An arginine on a loop of the target, an accessory gland protein from Pancrustacea, offers a binder several things at once: a positive charge, hydrogen bond donors and a flat face to lie against. It shares the site with another arginine, several prolines and the glutamates of a nearby helix.

The target's sequence is: MIKTASPSDDLPIGTDKQGNIVLKIQAKPGAKVNGITGMDSEGVGVQISAPPVEGEANSELVKYIASVLGLRKSDVSLDRGSRSRQKTLVVTGSCITKEDVLNKLKMEIDRN

The starting binder, a helical minibinder of 91 residues, is: QNYSIDDELWMRDLITAAKKYYKEVQKALKNSKSKKKRKKYRKALRKTRKGLKKAYKFLKKIIKGLRKQERRLRRYARKHGISVAEAALQQ

Structure prediction before any mutation:
């Protein structure tokens, strides 16, 4: 069981006004394999395996995170930071909880 | 149009990765005998070159914007008799 590393108010996981889960991401393109490299107050570190062009990297990020969370790609969207290391993903239309998201992210970190 | 260091770092990361990818695809093209694969590789090189041109243009725009933002911040600090760090907190 992955132990919670920090208080929930310090985690890169929040909610928006509509109740959707919001993820702060620190993204790095050009990796050989997709992976979650860590998690801290600045964001979830994600390395992305895609041709290193902006649209393809962002699309792969959304697809990868949806897969990690066990969600459809349509359940996850890029809200902010299409041209930034600091990106915001929004999870909509799902019964997944912040606790479920945190656990799934921690499990993915352990697999890497 | 406010830019951050994270915008600059993202574009630099993409450029670095794209240059490496370009070289890898060039090598694959040279070593491939398949007409189908060679066509695929040439398309990938063209797409990557176009992406690099766009990334360099945008990086220049970010750097110019960051310098402009810094000049504005320094002017504000001078006008109000405060440090640049203090001015940044007020913005």
């Amino acid at each position: 069981m992955i132990k919670t590393a920090s208080p929930s108010d310090d985690l890169p996981i929040g909610t928006d006004k509509q109740g959707n889960i919001v993820l702060k991401i620190q993204a790095k393109p050009g990796a050989k394999v997709n992976g979650i490299t860590g998690m801290d107050s600045e964001g979830v570190g994600v390395q992305i395996s895609a041709p290193p062009v902006e649209g393809e990297a962002n699309s792969e990020l959304v697809k990868y995170i949806a897969s990690v969370l066990g969600l459809r790609k349509s359940d996850v969207s890029l809200d902010r930071g299409s041209r930034s290391r600091q990106k915001t993903l929004v999870v909509t239309g799902s019964c997944i909880t912040k606790e479920d998201v945190l656990n799934k992210l921690k499990m993915e970190i352990d697999r890497n | 149009q406010n830019y951050s260091i994270d915008d600059e770092l993202w574009m630099r990361d993409l450029i670095t990765a794209a240059k490496k990818y370009y070289k890898e695809v060039q090598k694959a093209l040279k070593n491939s005998k398949s007409k189908k694969k060679r066509k695929k590789y040439r398309k990938a090189l063209r797409k990557t070159r176009k992406g690099l041109k766009k990334a360099y243009k945008f990086l220049k725009k970010i750097i110019k914007g960051l310098r402009k933002q810094e000049r504005r911040l320094r002017r504000y600090a001078r006008k109000h008799g405060i440090s640049v760090a203090e001015a940044a907190l007020q913005q």

Every structure and outcome here is a computational prediction, and none comes from an experiment.

At the start, the binder's first helix supplies most of the interface. Its D6, L9, W10 and D13 meet the target's R83 to K87 stretch, while its L14, A17, A18 and Y21 gather around the target's P52. From the binder's second helix, K47 pairs with the target's E56 and F58 rests against the target's R83. Each design is made from the best one so far, the incumbent, and compared with it.

What happens when L14H puts a histidine in the binder's first helix? The replacement is predicted to be very harmful, and the starting design remains the incumbent. The leucine lies against the target's P29, P52 and E54, whereas with histidine the binder cannot be placed reliably. Proline rings offer nonpolar surface, which probably suits leucine better than a polar ring.

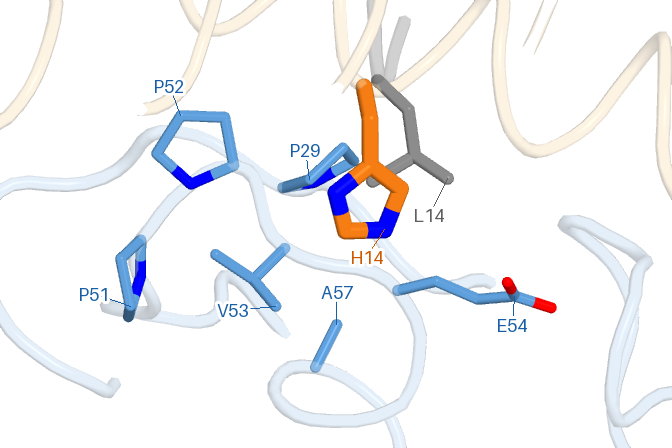
L14H beside the target's P29, P52 and E54, with the old side chain gray, the new one orange and the target's residues blue. Each close-up shows one of several predicted models, with close polar atoms joined by dashes; the text counts only contacts that most of the models share.

How does the binder fare with W10F in its first helix and G51A in its second? The pair is computed to be strongly unfavorable and is dropped. The binder's W10 nestles among the target's A27, P29, A57, R83, S84, R85 and K87, while its G51 only grazes the target's V53. The new design has no dependable bound structure. A smaller ring may leave the tryptophan's space underfilled, but the two replacements cannot be judged separately.

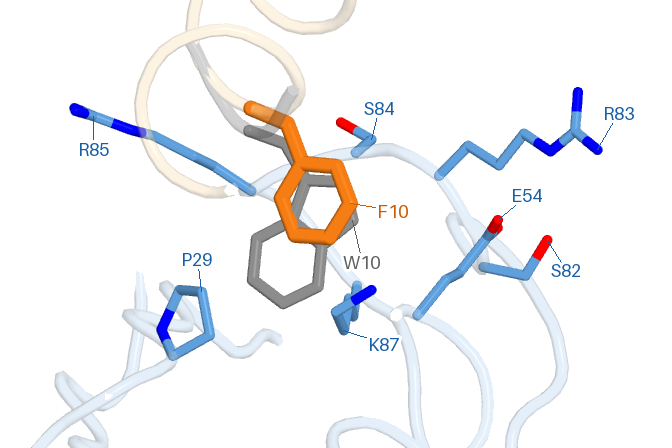
W10F among the target's P29, R83, S84, R85 and K87.

What does F58W, a larger ring on the second helix, do? It is predicted to strengthen binding, and this design becomes the incumbent. Both rings lie against the target's R83, and the binder's M11 now reaches that arginine too. Aromatic rings pair well with arginine's flat, charged end, and tryptophan's broader, more electron-rich face plausibly makes the better partner.

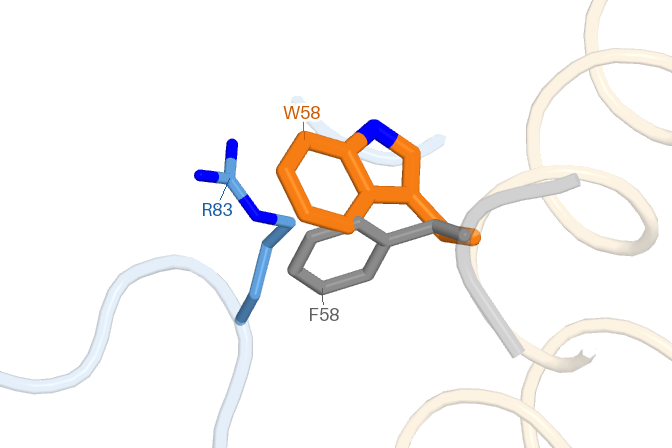
F58W next to the target's R83.

What comes of lengthening a first-helix alanine with A18M? The change is predicted to be harmful and is not kept. Methionine touches the target's P52 just as alanine does, and the binder's D6 gains a hydrogen bond to the target's Q86. These contacts do not explain the setback.

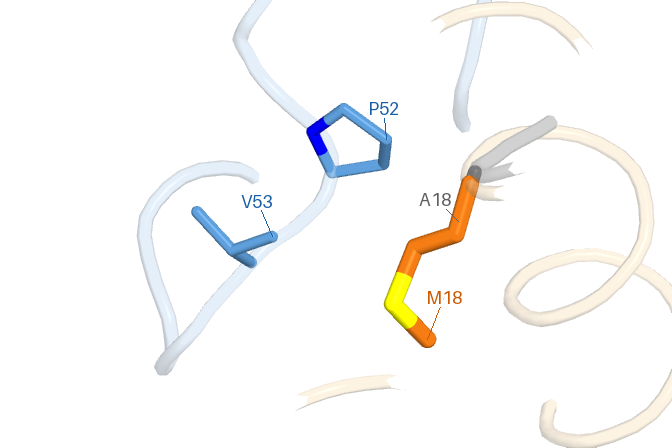
A18M near the target's P52 and V53.

And if W10Q trades the first helix's tryptophan for glutamine? This is predicted to weaken binding greatly, so the incumbent stands. The tryptophan lies between the target's A27 to P29 strand and its R83 to R85 loop, and without it no convincing complex emerges. Glutamine can donate hydrogen bonds but has far less surface. Taken with the design containing W10F, this suggests that the site needs the whole double ring.

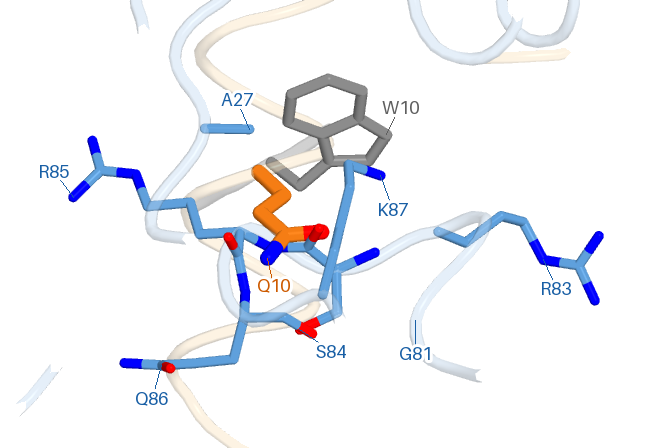
W10Q, laid onto the earlier design's pose, with the target's A27, R83, R85 and K87.

How does a positive charge on the second helix, W58K, work out? It is computed to be highly unfavorable, and tryptophan stays. Where the ring leans on the target's R83, lysine merely brushes R83 and E54. The binder's M11 also loses touch with that arginine, although its D6 gains a hydrogen bond to the target's Q86. A thin, positive side chain is probably a poor match for arginine in both shape and charge.

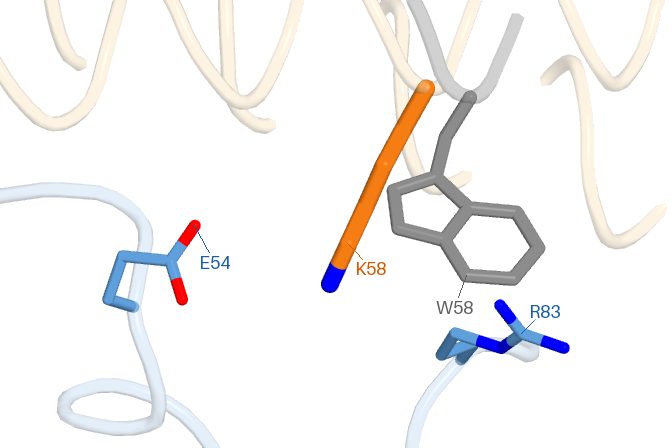
W58K with the target's E54 and R83.

What if L9R and L14F are made together on the first helix? The combination is predicted to be very harmful and is discarded. In the incumbent, the binder's L9 lies along the target's R85 and its L14 meets the target's P29, P52 and E54; afterward, the binder's placement is uncertain. Repulsion between arginines or crowding by phenylalanine could be responsible, and this design cannot tell them apart.

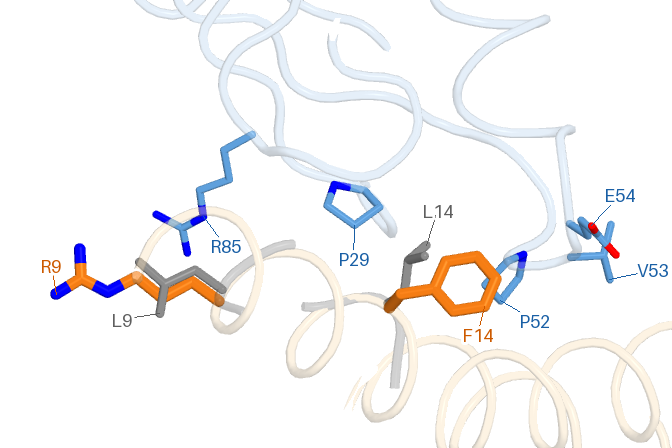
L9R and L14F with the target's P29, P52, E54 and R85.

What follows when D6Q removes a negative charge early in the first helix? The replacement is predicted to be helpful and joins F58W in the incumbent. Either residue makes a backbone-to-backbone hydrogen bond with the target's R85 and sits against its Q86. The unchanged contacts leave the gain unexplained, though a neutral side chain may be easier to shield from water than a charged one.

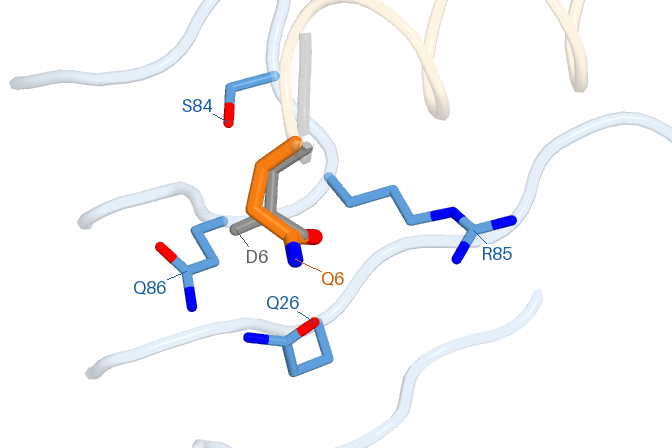
D6Q beside the target's Q26, S84, R85 and Q86.

How does the first helix take a branched side chain through A17I? This is predicted to weaken binding sharply, and alanine is retained. Alanine touches only the target's P52, while isoleucine also reaches P29 and G30. Meanwhile the binder's W10, L14 and Y21 lose contact with the target's K28, P52 and P51, respectively. The extra bulk seems to prop the helix away, so that one residue gains contacts at its neighbors' expense.

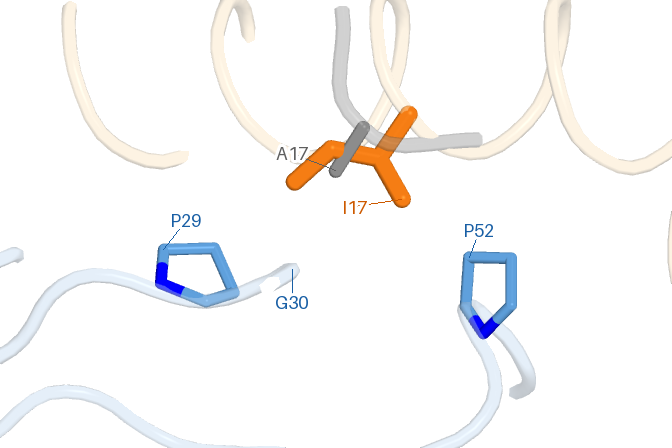
A17I with the target's P29, G30 and P52.

What about a neutral, polar residue on the second helix, W58Q? The result is computed to be very unfavorable, leaving the incumbent in place. Glutamine keeps the contact with the target's R83 and adds a hydrogen bond to it, but the binder's L14 parts from the target's P52. A hydrogen bond here apparently cannot make up for a broad ring.

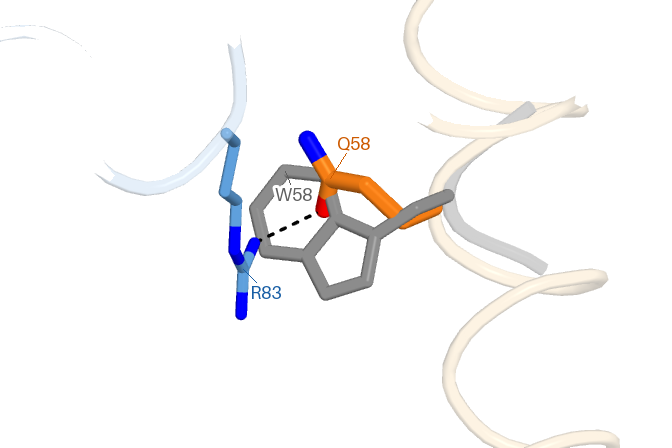
W58Q alongside the target's R83.

Where do D7E and M11Q, a turn apart on the first helix, lead? Together they are predicted to strengthen binding, and both enter the incumbent. The binder's D7 hydrogen bonds to the target's S84, whereas the longer E7 lies against R83 and S84. The binder's Q11 gives up methionine's contact with the target's R83 for a hydrogen bond to the target's E54, which now also accepts one from the binder's W10. This polar network may account for the gain, but neither replacement can be credited alone.

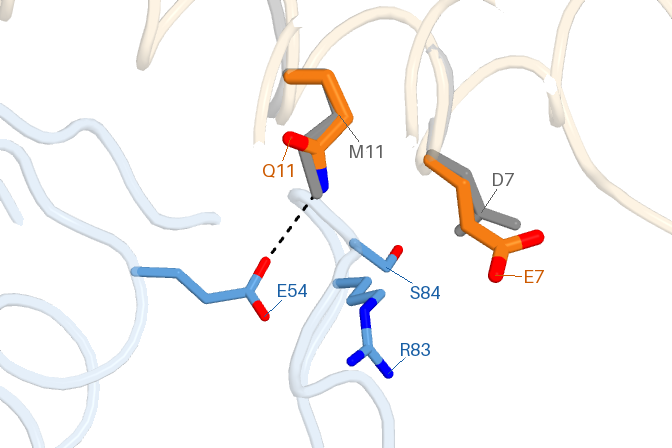
D7E and M11Q with the target's E54, R83 and S84.

What is the effect of K47N, which takes a charge off the second helix? It is predicted to be harmless but no improvement, so the incumbent keeps lysine. That lysine forms a salt bridge with the target's E56, while asparagine only skims the target's V53. The hydrogen bond from the binder's W10 to the target's E54 disappears as well. Neither interaction appears essential.

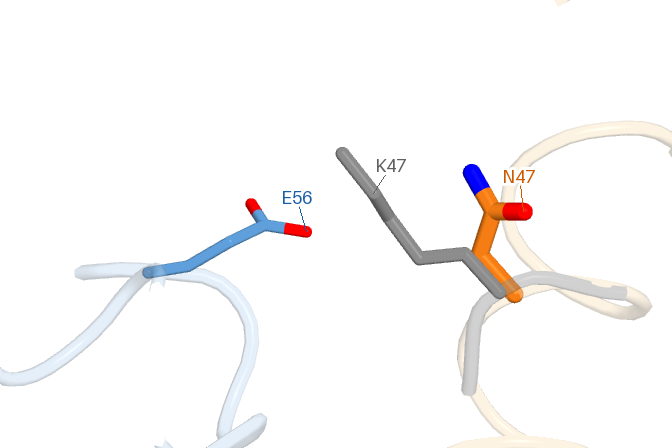
K47N and the target's E56.

How do W10I and A17K fare as a pair on the first helix? They are computed to be strongly unfavorable, and neither is carried forward. The incumbent's W10 fills its pocket and hydrogen bonds to the target's E54 and the backbone of S82, and its A17 sits against the target's P52. The new design finds no trustworthy position on the target. Earlier single replacements suggest that either the lost ring or the added bulk could be enough.

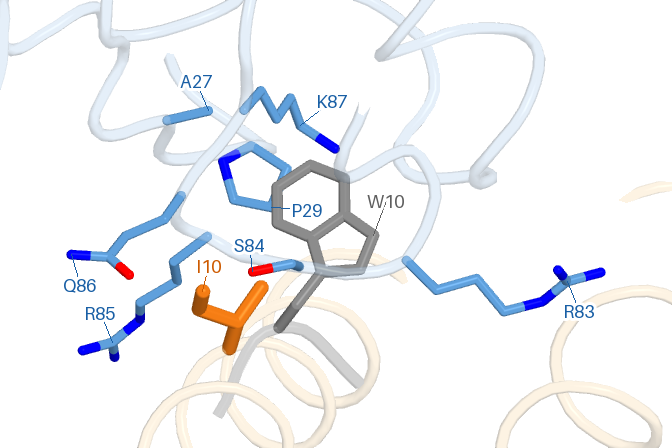
W10I, laid onto the earlier design's pose, amid the target's A27, P29, R83, R85 and K87.

What happens when E7Y turns the first helix's new glutamate into an aromatic residue? It is predicted to weaken binding, and glutamate stays. Tyrosine meets the same target residues, R83 and S84, but the binder's W10 loses its hydrogen bond to the target's E54, and the binder's Y21 leaves the target's P51. A negative charge may simply suit this arginine-rich loop better.

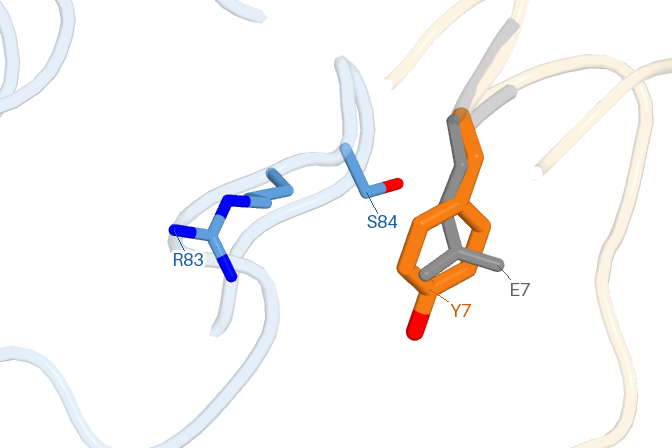
E7Y beside the target's R83 and S84.

And what does W58R, an arginine on the second helix, bring? The replacement is predicted to be harmful and is set aside. Like tryptophan, it lies against the target's R83, and it adds a salt bridge to the target's E54, but it also puts like charges close together. The binder's W10 loses its bond to the target's S82 backbone, and the binder's L14 slips off the target's P52. Arginine's flat end and salt bridge may explain why the predicted cost is smaller than with lysine or glutamine.

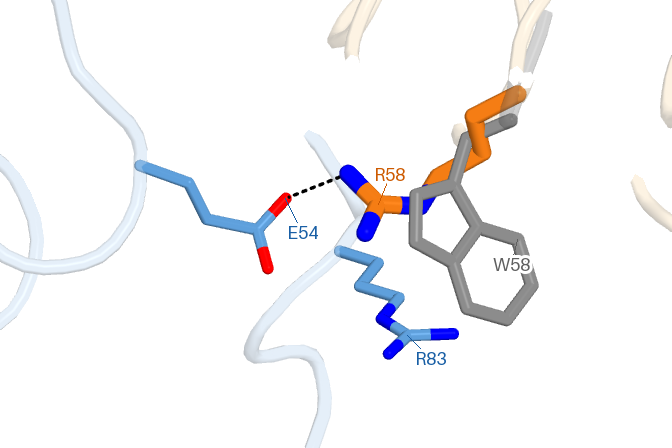
W58R with the target's E54 and R83.

What results from pairing a charge reversal, E7K, with L9M on the first helix? The design is computed to be unfavorable, and the incumbent holds. Methionine preserves leucine's contact with the target's R85. Lysine still touches the target's S84 but no longer R83, and the bond between the binder's W10 and the target's E54 is lost. Repulsion from the arginine would agree with a preference for negative charge at binder position 7, although L9M may contribute.

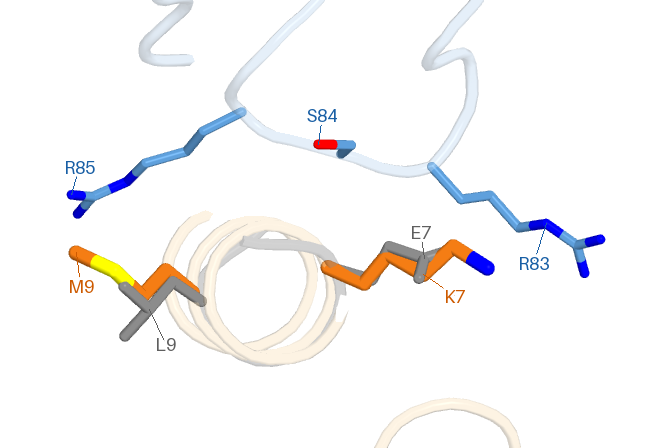
E7K and L9M along the target's R83, S84 and R85.

How does L14F behave with a different first-helix partner, L9I? This pair is predicted to weaken binding severely and is not adopted. Isoleucine stays against the target's R85, but phenylalanine meets the target's P52 and V53, abandoning leucine's contacts with P29 and E54. The binder's W10 and Q11 lose their hydrogen bonds to the target, though its Q6 gains one to R85. Phenylalanine, common to both poor pairs, is the likelier cause, but it is never tested alone.

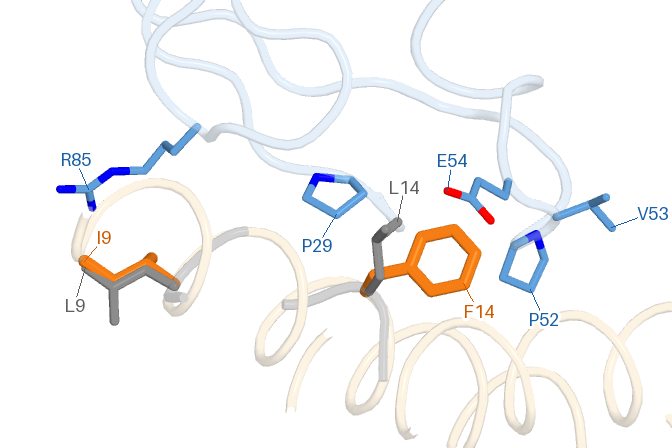
L9I and L14F with the target's P29, P52, V53, E54 and R85.

What if that same leucine becomes a lysine, L14K? The change is predicted to be very harmful, so leucine remains. Lysine hardly reaches the target's P29 and P52, where leucine sits closely. The binder's W10 and Q11 lose their hydrogen bonds to the target's E54, and its K47 no longer rests on the target's E56. All the variants at this position point to a need for a nonpolar side chain of leucine's size and shape.

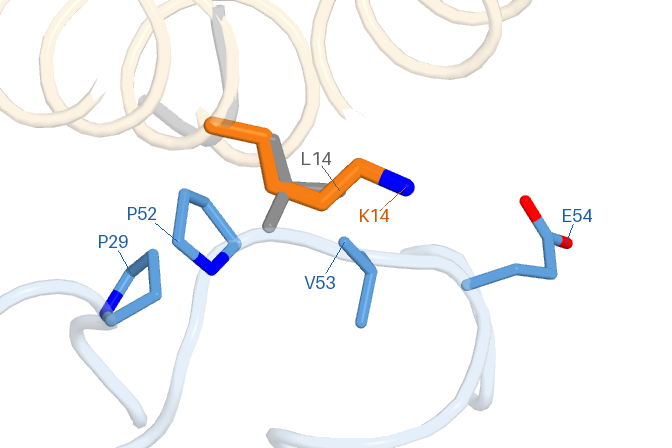
L14K near the target's P29, P52, V53 and E54.

What does Q6S, a shorter neutral residue early in the first helix, change? It is computed to be about neutral, and the incumbent keeps glutamine. Serine retains the backbone hydrogen bond with the target's R85 and the contact with Q86, and adds a hydrogen bond to the latter. Since serine and glutamine do about equally well, the earlier gain from D6Q may owe more to shedding aspartate's charge than to anything particular about glutamine.

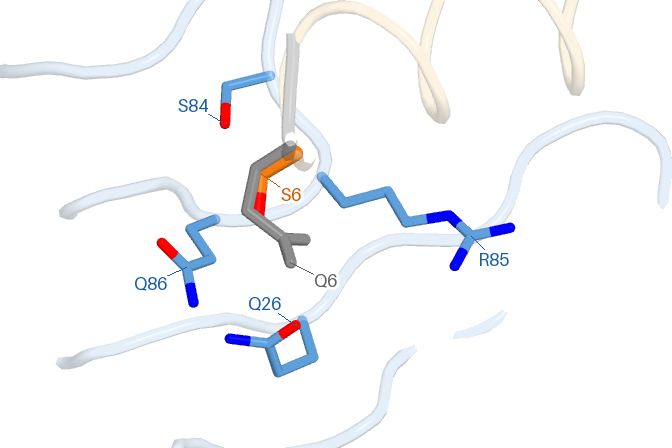
Q6S beside the target's Q26, S84, R85 and Q86.

The best design overall carries D6Q, D7E, M11Q and F58W. It is predicted to bind far better than the starting design, and its interface is modelled with confidence.

Its sequence is: QNYSIQEELWQRDLITAAKKYYKEVQKALKNSKSKKKRKKYRKALRKTRKGLKKAYKWLKKIIKGLRKQERRLRRYARKHGISVAEAALQQ

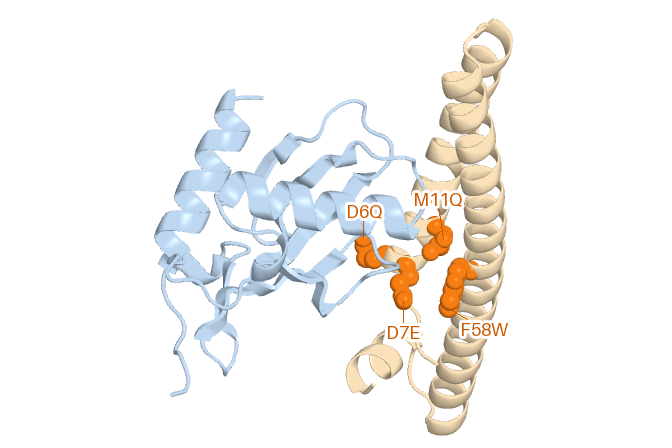
The whole final complex, with the target pale blue, the binder pale orange and the side chains from D6Q, D7E, M11Q and F58W as orange spheres.

Against this target, the predictions favor a binder built around W10, L14 and W58. Binder position 10 calls for tryptophan between the target's A27 to P29 strand and its arginine loop. Position 14 calls for leucine against the target's P29 and P52, and position 58 for a broad aromatic face on the target's R83, with tryptophan ahead of phenylalanine. Alanine is favored at binder positions 17 and 18, where the helix passes close to the target's P52.

Around that core, the predictions favor a neutral glutamine or serine at binder position 6, along with the combination of glutamate at 7, beside the target's R83, and glutamine at 11, bonded to the target's E54. The salt bridge from the binder's K47 appears dispensable. The binder's L9 is never changed alone, and its D13 and Y21 are never changed at all, so their needs remain open. The predictions argue against a smaller residue at binder position 10, a polar or aromatic one at 14, extra bulk at 17 or 18, and a nonaromatic one at 58, even when it brings a new hydrogen bond or salt bridge.